# Mutations in a minibinder against a carboxypeptidase regulatory-like domain-containing protein

The target was a carboxypeptidase regulatory-like domain-containing protein from a Gemmatimonadota bacterium.

Target sequence: MIRVRFLLGIQLALSLPSVLACDDFFTEDLATGPVMCTKDMRAGIVLTVVDEVTGNPALSGSTITLQDQSYVETLPQGSSAGAWERKGNYDIIISHPDYLTWLRQNVLVTADECHVHTVEIEAKLKKRT

Starting binder sequence: DILLRFLKNNQRIHKLLEKRGLGKEFYKIQKIIYRIVIDDEEKLELTMKVFNIFYEELKRAAA

Structure prediction before any mutation:
């Protein structure tokens, strides 16, 4: 008797999900709810690092630092993307043993309520002479 | 790397000065200094030596 009532309750709950699950949840959330954000992380700054003269890639061996006031972020080696989901007014510093240090100041990263707007920058490095 | 050490020392100074309401002023000075020294390792080294003395005085005053 108790096992039959348990199985009957489980079957009734399983039958109800097909009526409740599809339209009401998605329709209400999508049609009338607040802004829905994607869950992906977006970079505030993406750099393309090249030799000014040849146009060849120069990211390998570069050290990239992003700064906004007391916030300092050194990118991992081989990375050219940073300021992940962080607004700010950034100074960008690129050092490399073969090139003069490259500086760009006042790079403004803005956002909406969901994500930053990625700023794409080409850094043309000048060889040391 | 002298540049990374320089940037870390500047960050320490900035944080001490923020407690006194001078973080923005220090940052303005720092941005000017960057344009002068950032591509010259000899100037970076000299500036860092001077800043280390300054940092120790600020740290003592903040204690």
């Amino acid at each position: 008797m108790i096992r039959v009532r348990f199985l009957l309750g489980i079957q009734l709950a399983l039958s109800l999900p097909s009526v409740l699950a599809c339209d009401d949840f998605f329709t209400e959330d999508l049609a009338t709810g607040p802004v829905m954000c994607t869950k992906d992380m977006r970079a505030g700054i993406v750099l393309t690092v090249v030799d000014e003269v040849t146009g060849n890639p120069a990211l390998s061996g570069s050290t990239i630092t992003l700064q906004d006031q007391s916030y300092v972020e050194t990118l991992p080696q081989g990375s050219s993307a940073g300021a992940w989901e962080r607004k700010g007014n950034y100074d960008i510093i690129i050092s490399h043993p073969d090139y003069l240090t490259w500086l760009r100041q006042n790079v403004l990263v803005t956002a909406d309520e969901c994500h930053v707007h990625t700023v794409e920058i080409e850094a043309k490095l000048k060889k040391r002479t | 790397d002298i540049l990374l050490r320089f940037l870390k020392n500047n960050q320490r100074i900035h944080k001490l000065l923020e407690k006194r309401g001078l973080g923005k002023e220090f940052y303005k000075i720092q941005k000017i200094i960057y344009r002068i020294v950032i591509d010259d390792e000899e100037k970076l080294e000299l500036t860092m030596k001077v800043f280390n003395i300054f940092y120790e005085e600020l740290k003592r005053a903040a204690a």

Nothing was measured in a laboratory; every structure and outcome was a computed prediction.

1. K31N was predicted to be very harmful to binding. In helix 2 of the starting binder, K31 formed a salt bridge with target D91, a hydrogen bond to N106 and a backbone hydrogen bond to Q105. The mutant could not be placed reliably on the target. Asparagine is shorter and uncharged, so loss of the salt bridge was a likely cause.

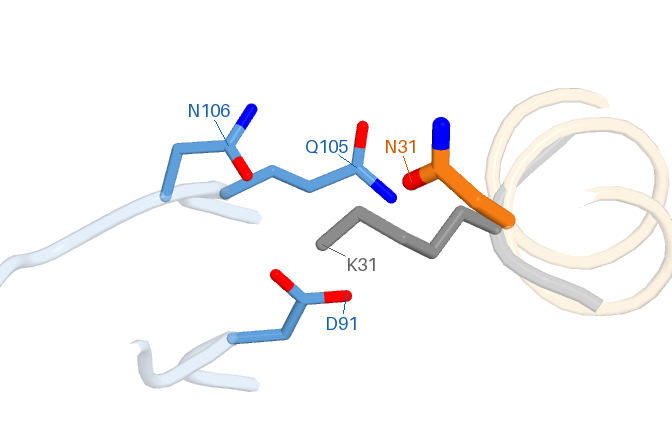
K31N laid onto the earlier pose, with the old side chain gray, the new one orange, and target D91, Q105 and N106 blue. Dashes in these pictures mark polar contacts in a single prediction; the text goes by what most predictions agree on, which may be fewer bonds.

2. By the model's reckoning, the I38F mutant was a weaker binder than the starting design. Binder I38, in helix 2, rested against target I93 and T101. With phenylalanine the binding geometry became uncertain, perhaps because the ring was too bulky for that space.

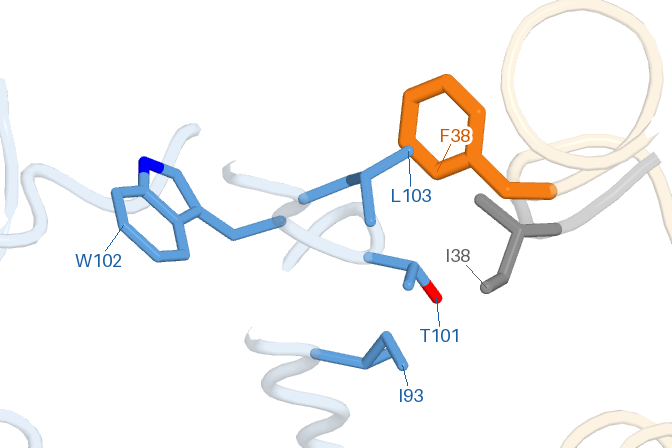
I38F beside target I93, T101, W102 and L103.

3. Predicted binding by the I38L mutant trailed far behind that of the starting design, and no dependable arrangement emerged. Leucine matches isoleucine in size but branches farther from the backbone, which suggested that packing against target I93 and T101 depended on shape as well as hydrophobicity.

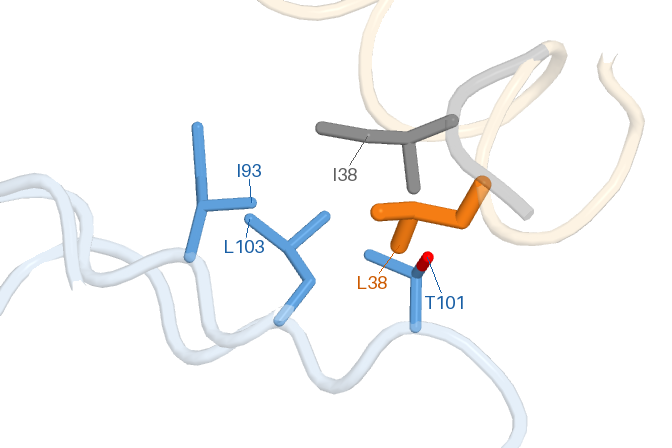
I38L laid onto the earlier pose, with target I93, T101 and L103.

4. The Y34Q form was expected to grip the target much less tightly. Binder Y34, in helix 2, hydrogen-bonded to target Q67 and packed against Q67 and I93. Glutamine can still form hydrogen bonds, yet the mutant lacked a reliable pose, pointing to a need for the ring's broad surface.

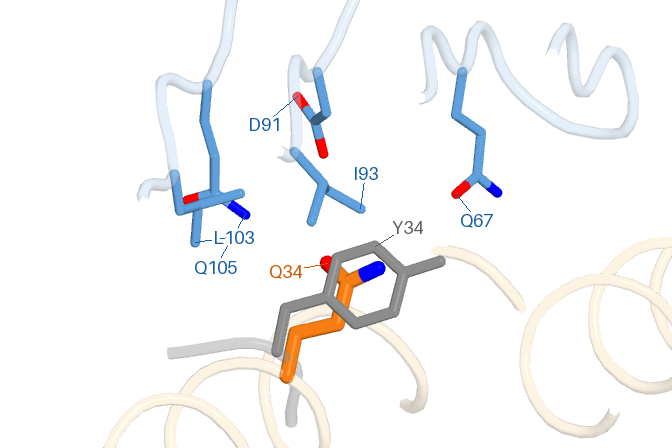
Y34Q superimposed on the earlier pose, with target Q67, D91, I93, L103 and Q105.

5. For I38P, the model returned severely impaired binding, with no trustworthy placement. Proline offers less surface to target I93 and T101 and lacks the backbone NH used in helical hydrogen bonds, so it may have disturbed both the packing and the end of helix 2.

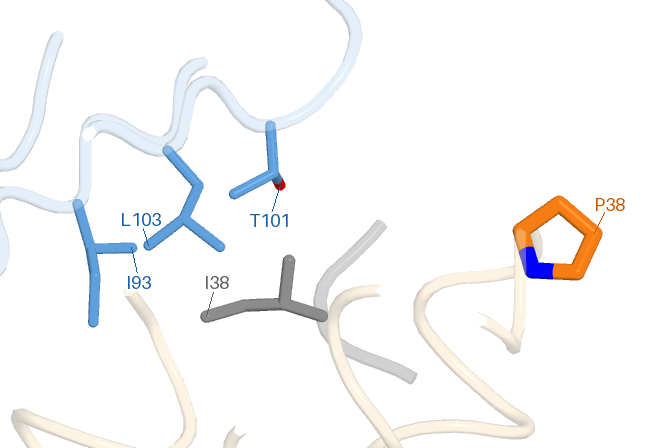
I38P laid onto the earlier pose, with target I93, T101 and L103.

6. The computed verdict on Y34F was strongly stabilizing for binding. Without its hydroxyl, the ring left target Q67 and packed against I93 and L103. A wholly nonpolar ring probably suited these aliphatic side chains better. The gain came although binder L7 and I38 stopped packing against target I93, as did binder D39 against target T101. This mutant became the best design so far, and Y34F was carried forward.

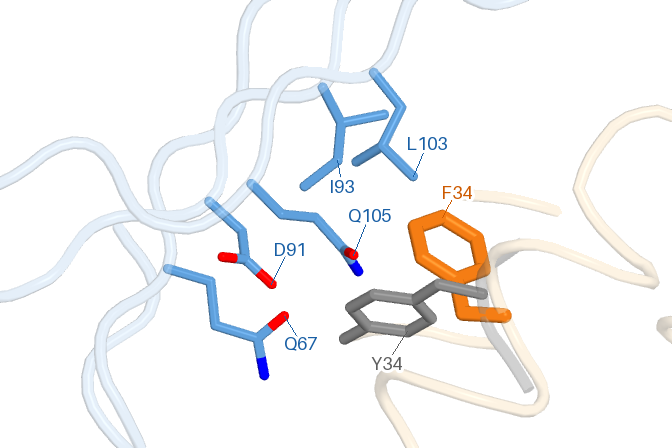
Y34F among target Q67, D91, I93, L103 and Q105.

7. Q30R was predicted to be detrimental to binding. In the best design so far, Q30 of helix 2 hydrogen-bonded to target Q67. Arginine kept that bond and added one to the backbone of target Q69. Binder Y27 also gained a hydrogen bond to target D91, while binder H14 lost its own to Q69. These contacts did not readily explain the decline.

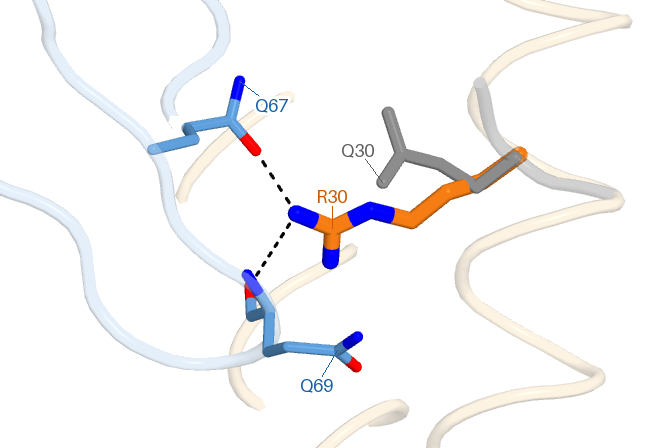
Q30R beside target Q67 and Q69.

8. The model rated the E18M mutant a weaker binder than the best design so far. E18, in helix 1, hydrogen-bonded to target S70, whereas methionine found no lasting contact, presumably being a poor partner for serine. Binder L4 also lost its packing against target T63, and binder H14 and Q30 their hydrogen bonds to target Q69 and Q67, respectively.

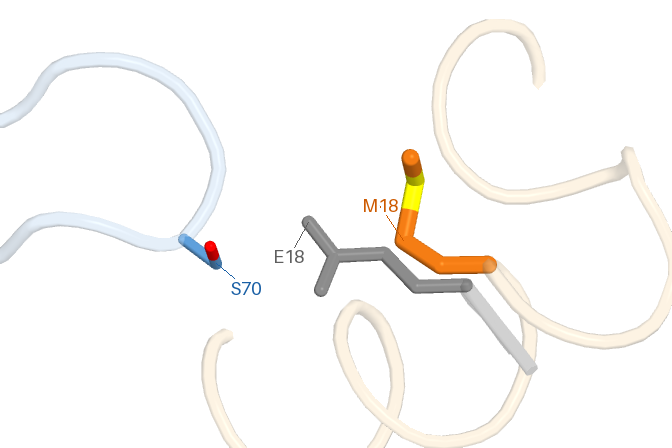
E18M beside target S70.

9. Modelled binding by the Y27H mutant fell far short of the best design so far. Y27, in helix 2, lay against target Q67 and Q69 and hydrogen-bonded to the Q69 backbone. Histidine retained only the Q69 packing, and the bond from binder Q30 to target Q67 disappeared. The smaller ring probably could not span the same distance.

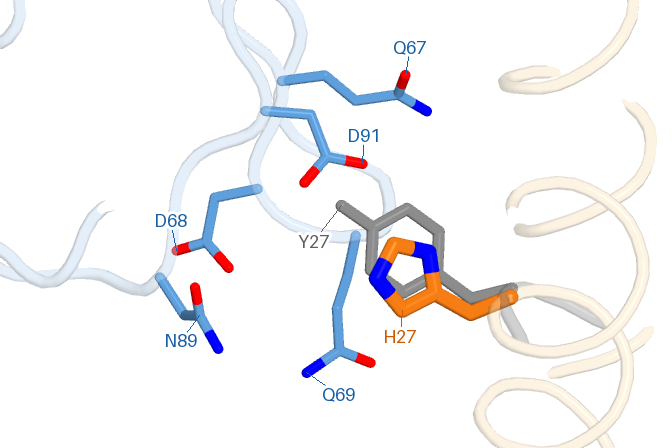
Y27H with target Q67, D68, Q69, N89 and D91.

10. The K15S form was predicted to hold the target less tightly. K15, in helix 1, leaned on target S70, which serine only grazed, and binder H14 and Q30 lost their hydrogen bonds to target Q69 and Q67. A long side chain may have helped to seat this part of the binder.

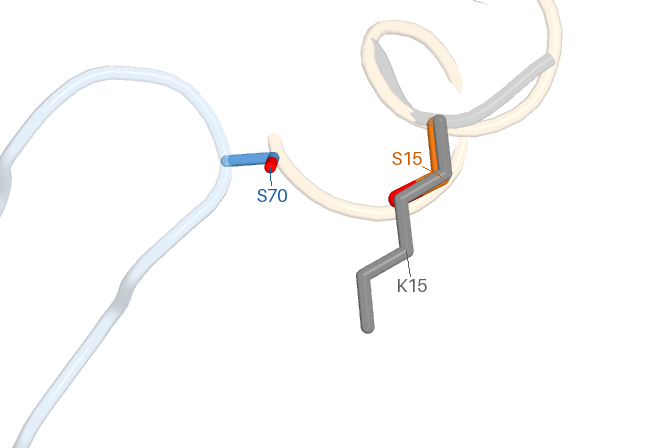
K15S beside target S70.

11. For H14Y, the prediction was impaired binding. H14, in helix 1, packed against target Q69 and S70 and hydrogen-bonded to Q69 and the S70 backbone. Tyrosine preserved all but the backbone bond, while binder E18 lost its bond to S70 and binder L4 its packing against target T63. Histidine's compact ring apparently placed a polar atom where tyrosine could not.

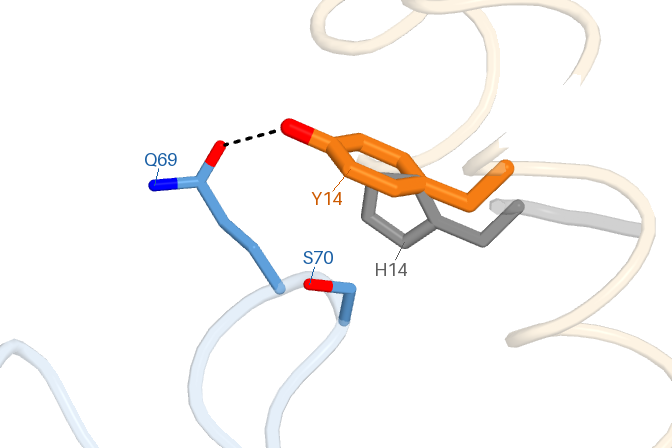
H14Y beside target Q69 and S70.

12. Q11M was computed to destabilize binding. Q11, in helix 1, hydrogen-bonded to the backbone of target S70 and rested on V72. Methionine kept only the packing, suggesting that the amide mattered. Binder H14 also lost its hydrogen bond to target Q69, and binder F34 its packing against target L103.

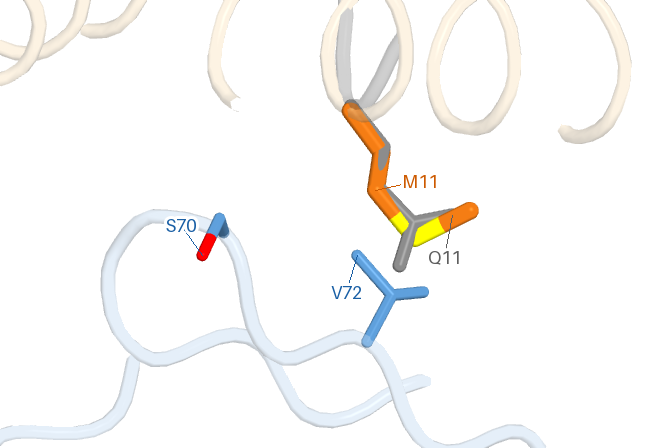
Q11M beside target S70 and V72.

13. D39S was highly damaging to predicted binding. In the best design so far, D39 sat in the loop after helix 2 and hydrogen-bonded to the backbone of target T101. The mutant had no well-defined position on the target. Serine may have been too short to make this bond, although an effect on the binder's own loop was also possible.

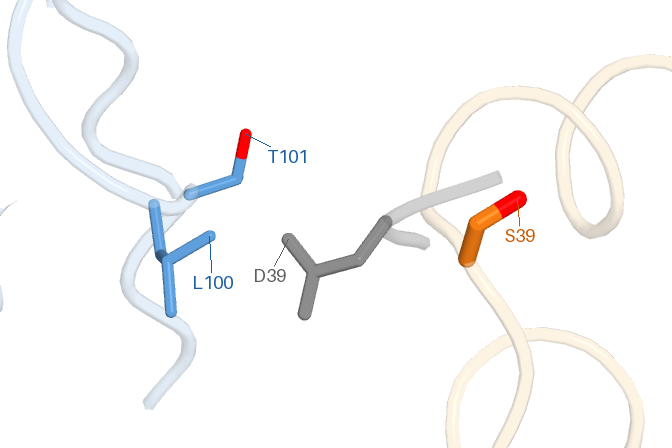
D39S laid onto the earlier pose, with target L100 and T101.

14. In the model's estimation, the L7S mutant was a much weaker binder than the best design so far. L7, in helix 1, packed against T65 on a target strand. The mutant's placement was uncertain, but a small polar serine would plausibly leave that surface uncovered.

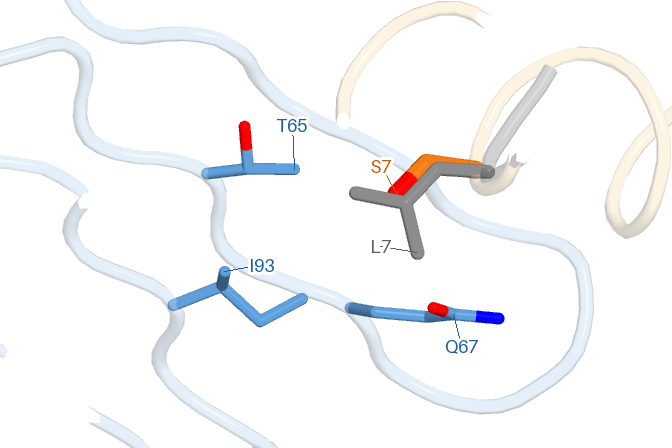
L7S with target T65, Q67 and I93.

15. Predicted binding by the K24A mutant resembled that of the best design so far. Lysine and alanine alike only brushed target Q69 from helix 2, so this side chain seemed to contribute little. Binder L4 lost its packing against target T63 without evident cost. The mutation was not retained.

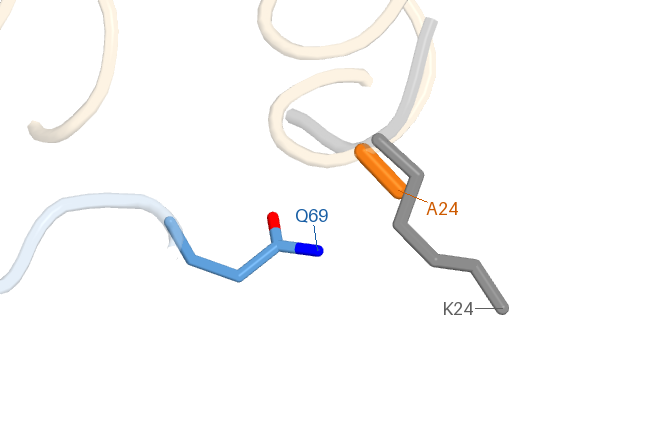
K24A beside target Q69.

16. The K15R form was expected to grip the target about as tightly as the best design so far, and was not kept. Like serine at this position, arginine scarcely met target S70, and binder H14 lost its hydrogen bond to target Q69. Those changes alone therefore seemed insufficient to explain the K15S result; the length or positive charge shared by lysine and arginine may have counted for more.

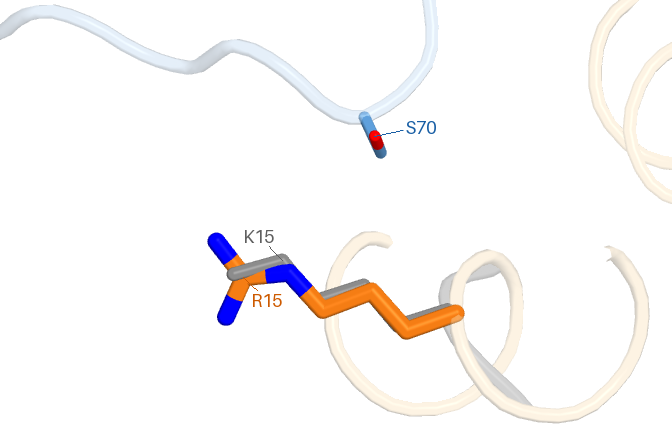
K15R beside target S70.

17. For L3F, the model gave greatly impaired binding. L3, early in helix 1, packed against target I93, and phenylalanine reached both I93 and S95. Farther along the helix, however, Q11 lost its packing against target V72, and binder H14 and E18 lost hydrogen bonds to target Q69 and S70, respectively. Accommodating the ring may have shifted the helix.

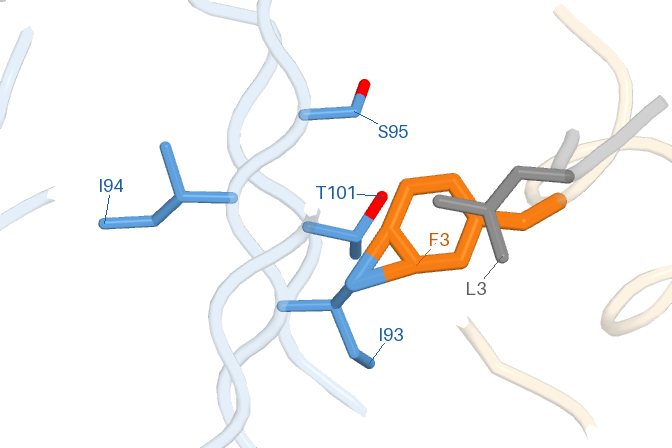
L3F with target I93, I94, S95 and T101.

18. The computed effect of L3I was a large stabilization of binding. Isoleucine exchanged leucine's contact with target I93 for packing against S95 and T101, and binder L7 regained target I93. Branching near the backbone probably fitted this site better. The gain came despite lost hydrogen bonds from binder H14, Q30 and R35 to target Q69, Q67 and Q105, respectively. L3I joined Y34F in the best design so far.

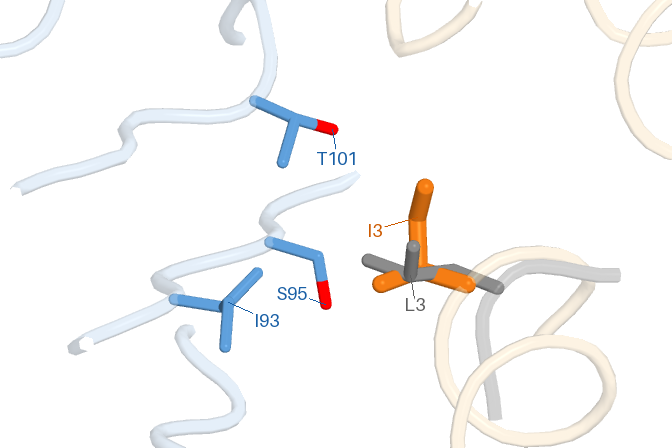
L3I with target I93, S95 and T101.

19. Q30R, now made alongside L3I and Y34F, was predicted to be very harmful to binding. Binder Q30 made only glancing contact with target Q67 in this background, yet the arginine mutant could not be positioned with confidence. So faint a contact did not explain the loss; arginine's bulk or charge may have been unfavorable in both backgrounds.

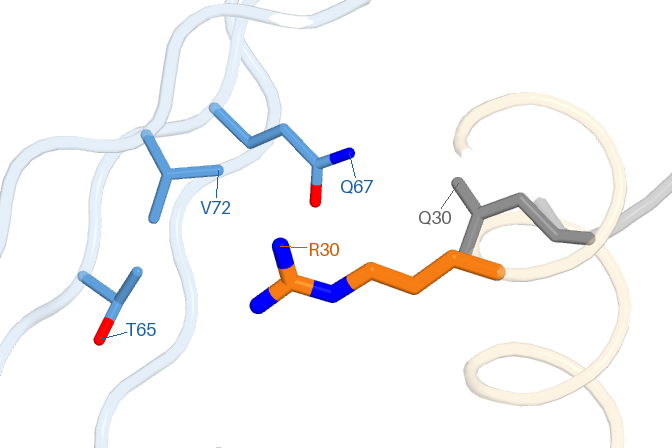
Q30R with target T65, Q67 and V72.

The best design overall carried L3I and Y34F. It was predicted to bind far better than the starting design, with a confidently modelled interface.

Final binder sequence: DIILRFLKNNQRIHKLLEKRGLGKEFYKIQKIIFRIVIDDEEKLELTMKVFNIFYEELKRAAA

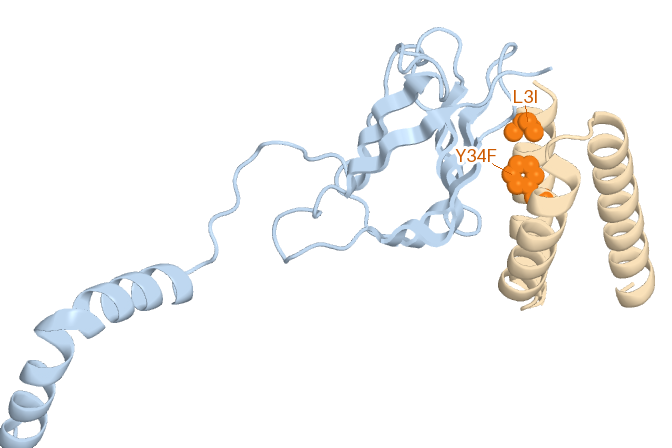
The final complex, with the target pale blue, the binder pale orange, and the side chains changed by L3I and Y34F as orange spheres.

Against the target surface formed by T65, I93, S95, T101 and L103, the predictions favored nonpolar side chains of particular shapes: isoleucine at binder positions 3 and 38, leucine at 7 and phenylalanine at 34. Around this patch they favored specific polar partners. Binder K31 paired with target D91, binder Y27 reached the backbone of target Q69, and binder Q11, H14 and E18 hydrogen-bonded to target S70. Aspartate was preferred to serine at binder position 39, lysine or arginine served at 15, and 24 tolerated alanine.

The predictions disfavored phenylalanine at binder positions 3 and 38, leucine or proline at 38, and glutamine at 34. They also went against the shorter side chains tried at 7, 15, 27 and 31, methionine at 11 and 18, tyrosine at 14, and arginine at 30. Overall, they favored small adjustments to nonpolar fit that left the salt bridge to target D91 and the hydrogen bonds to target S70 intact.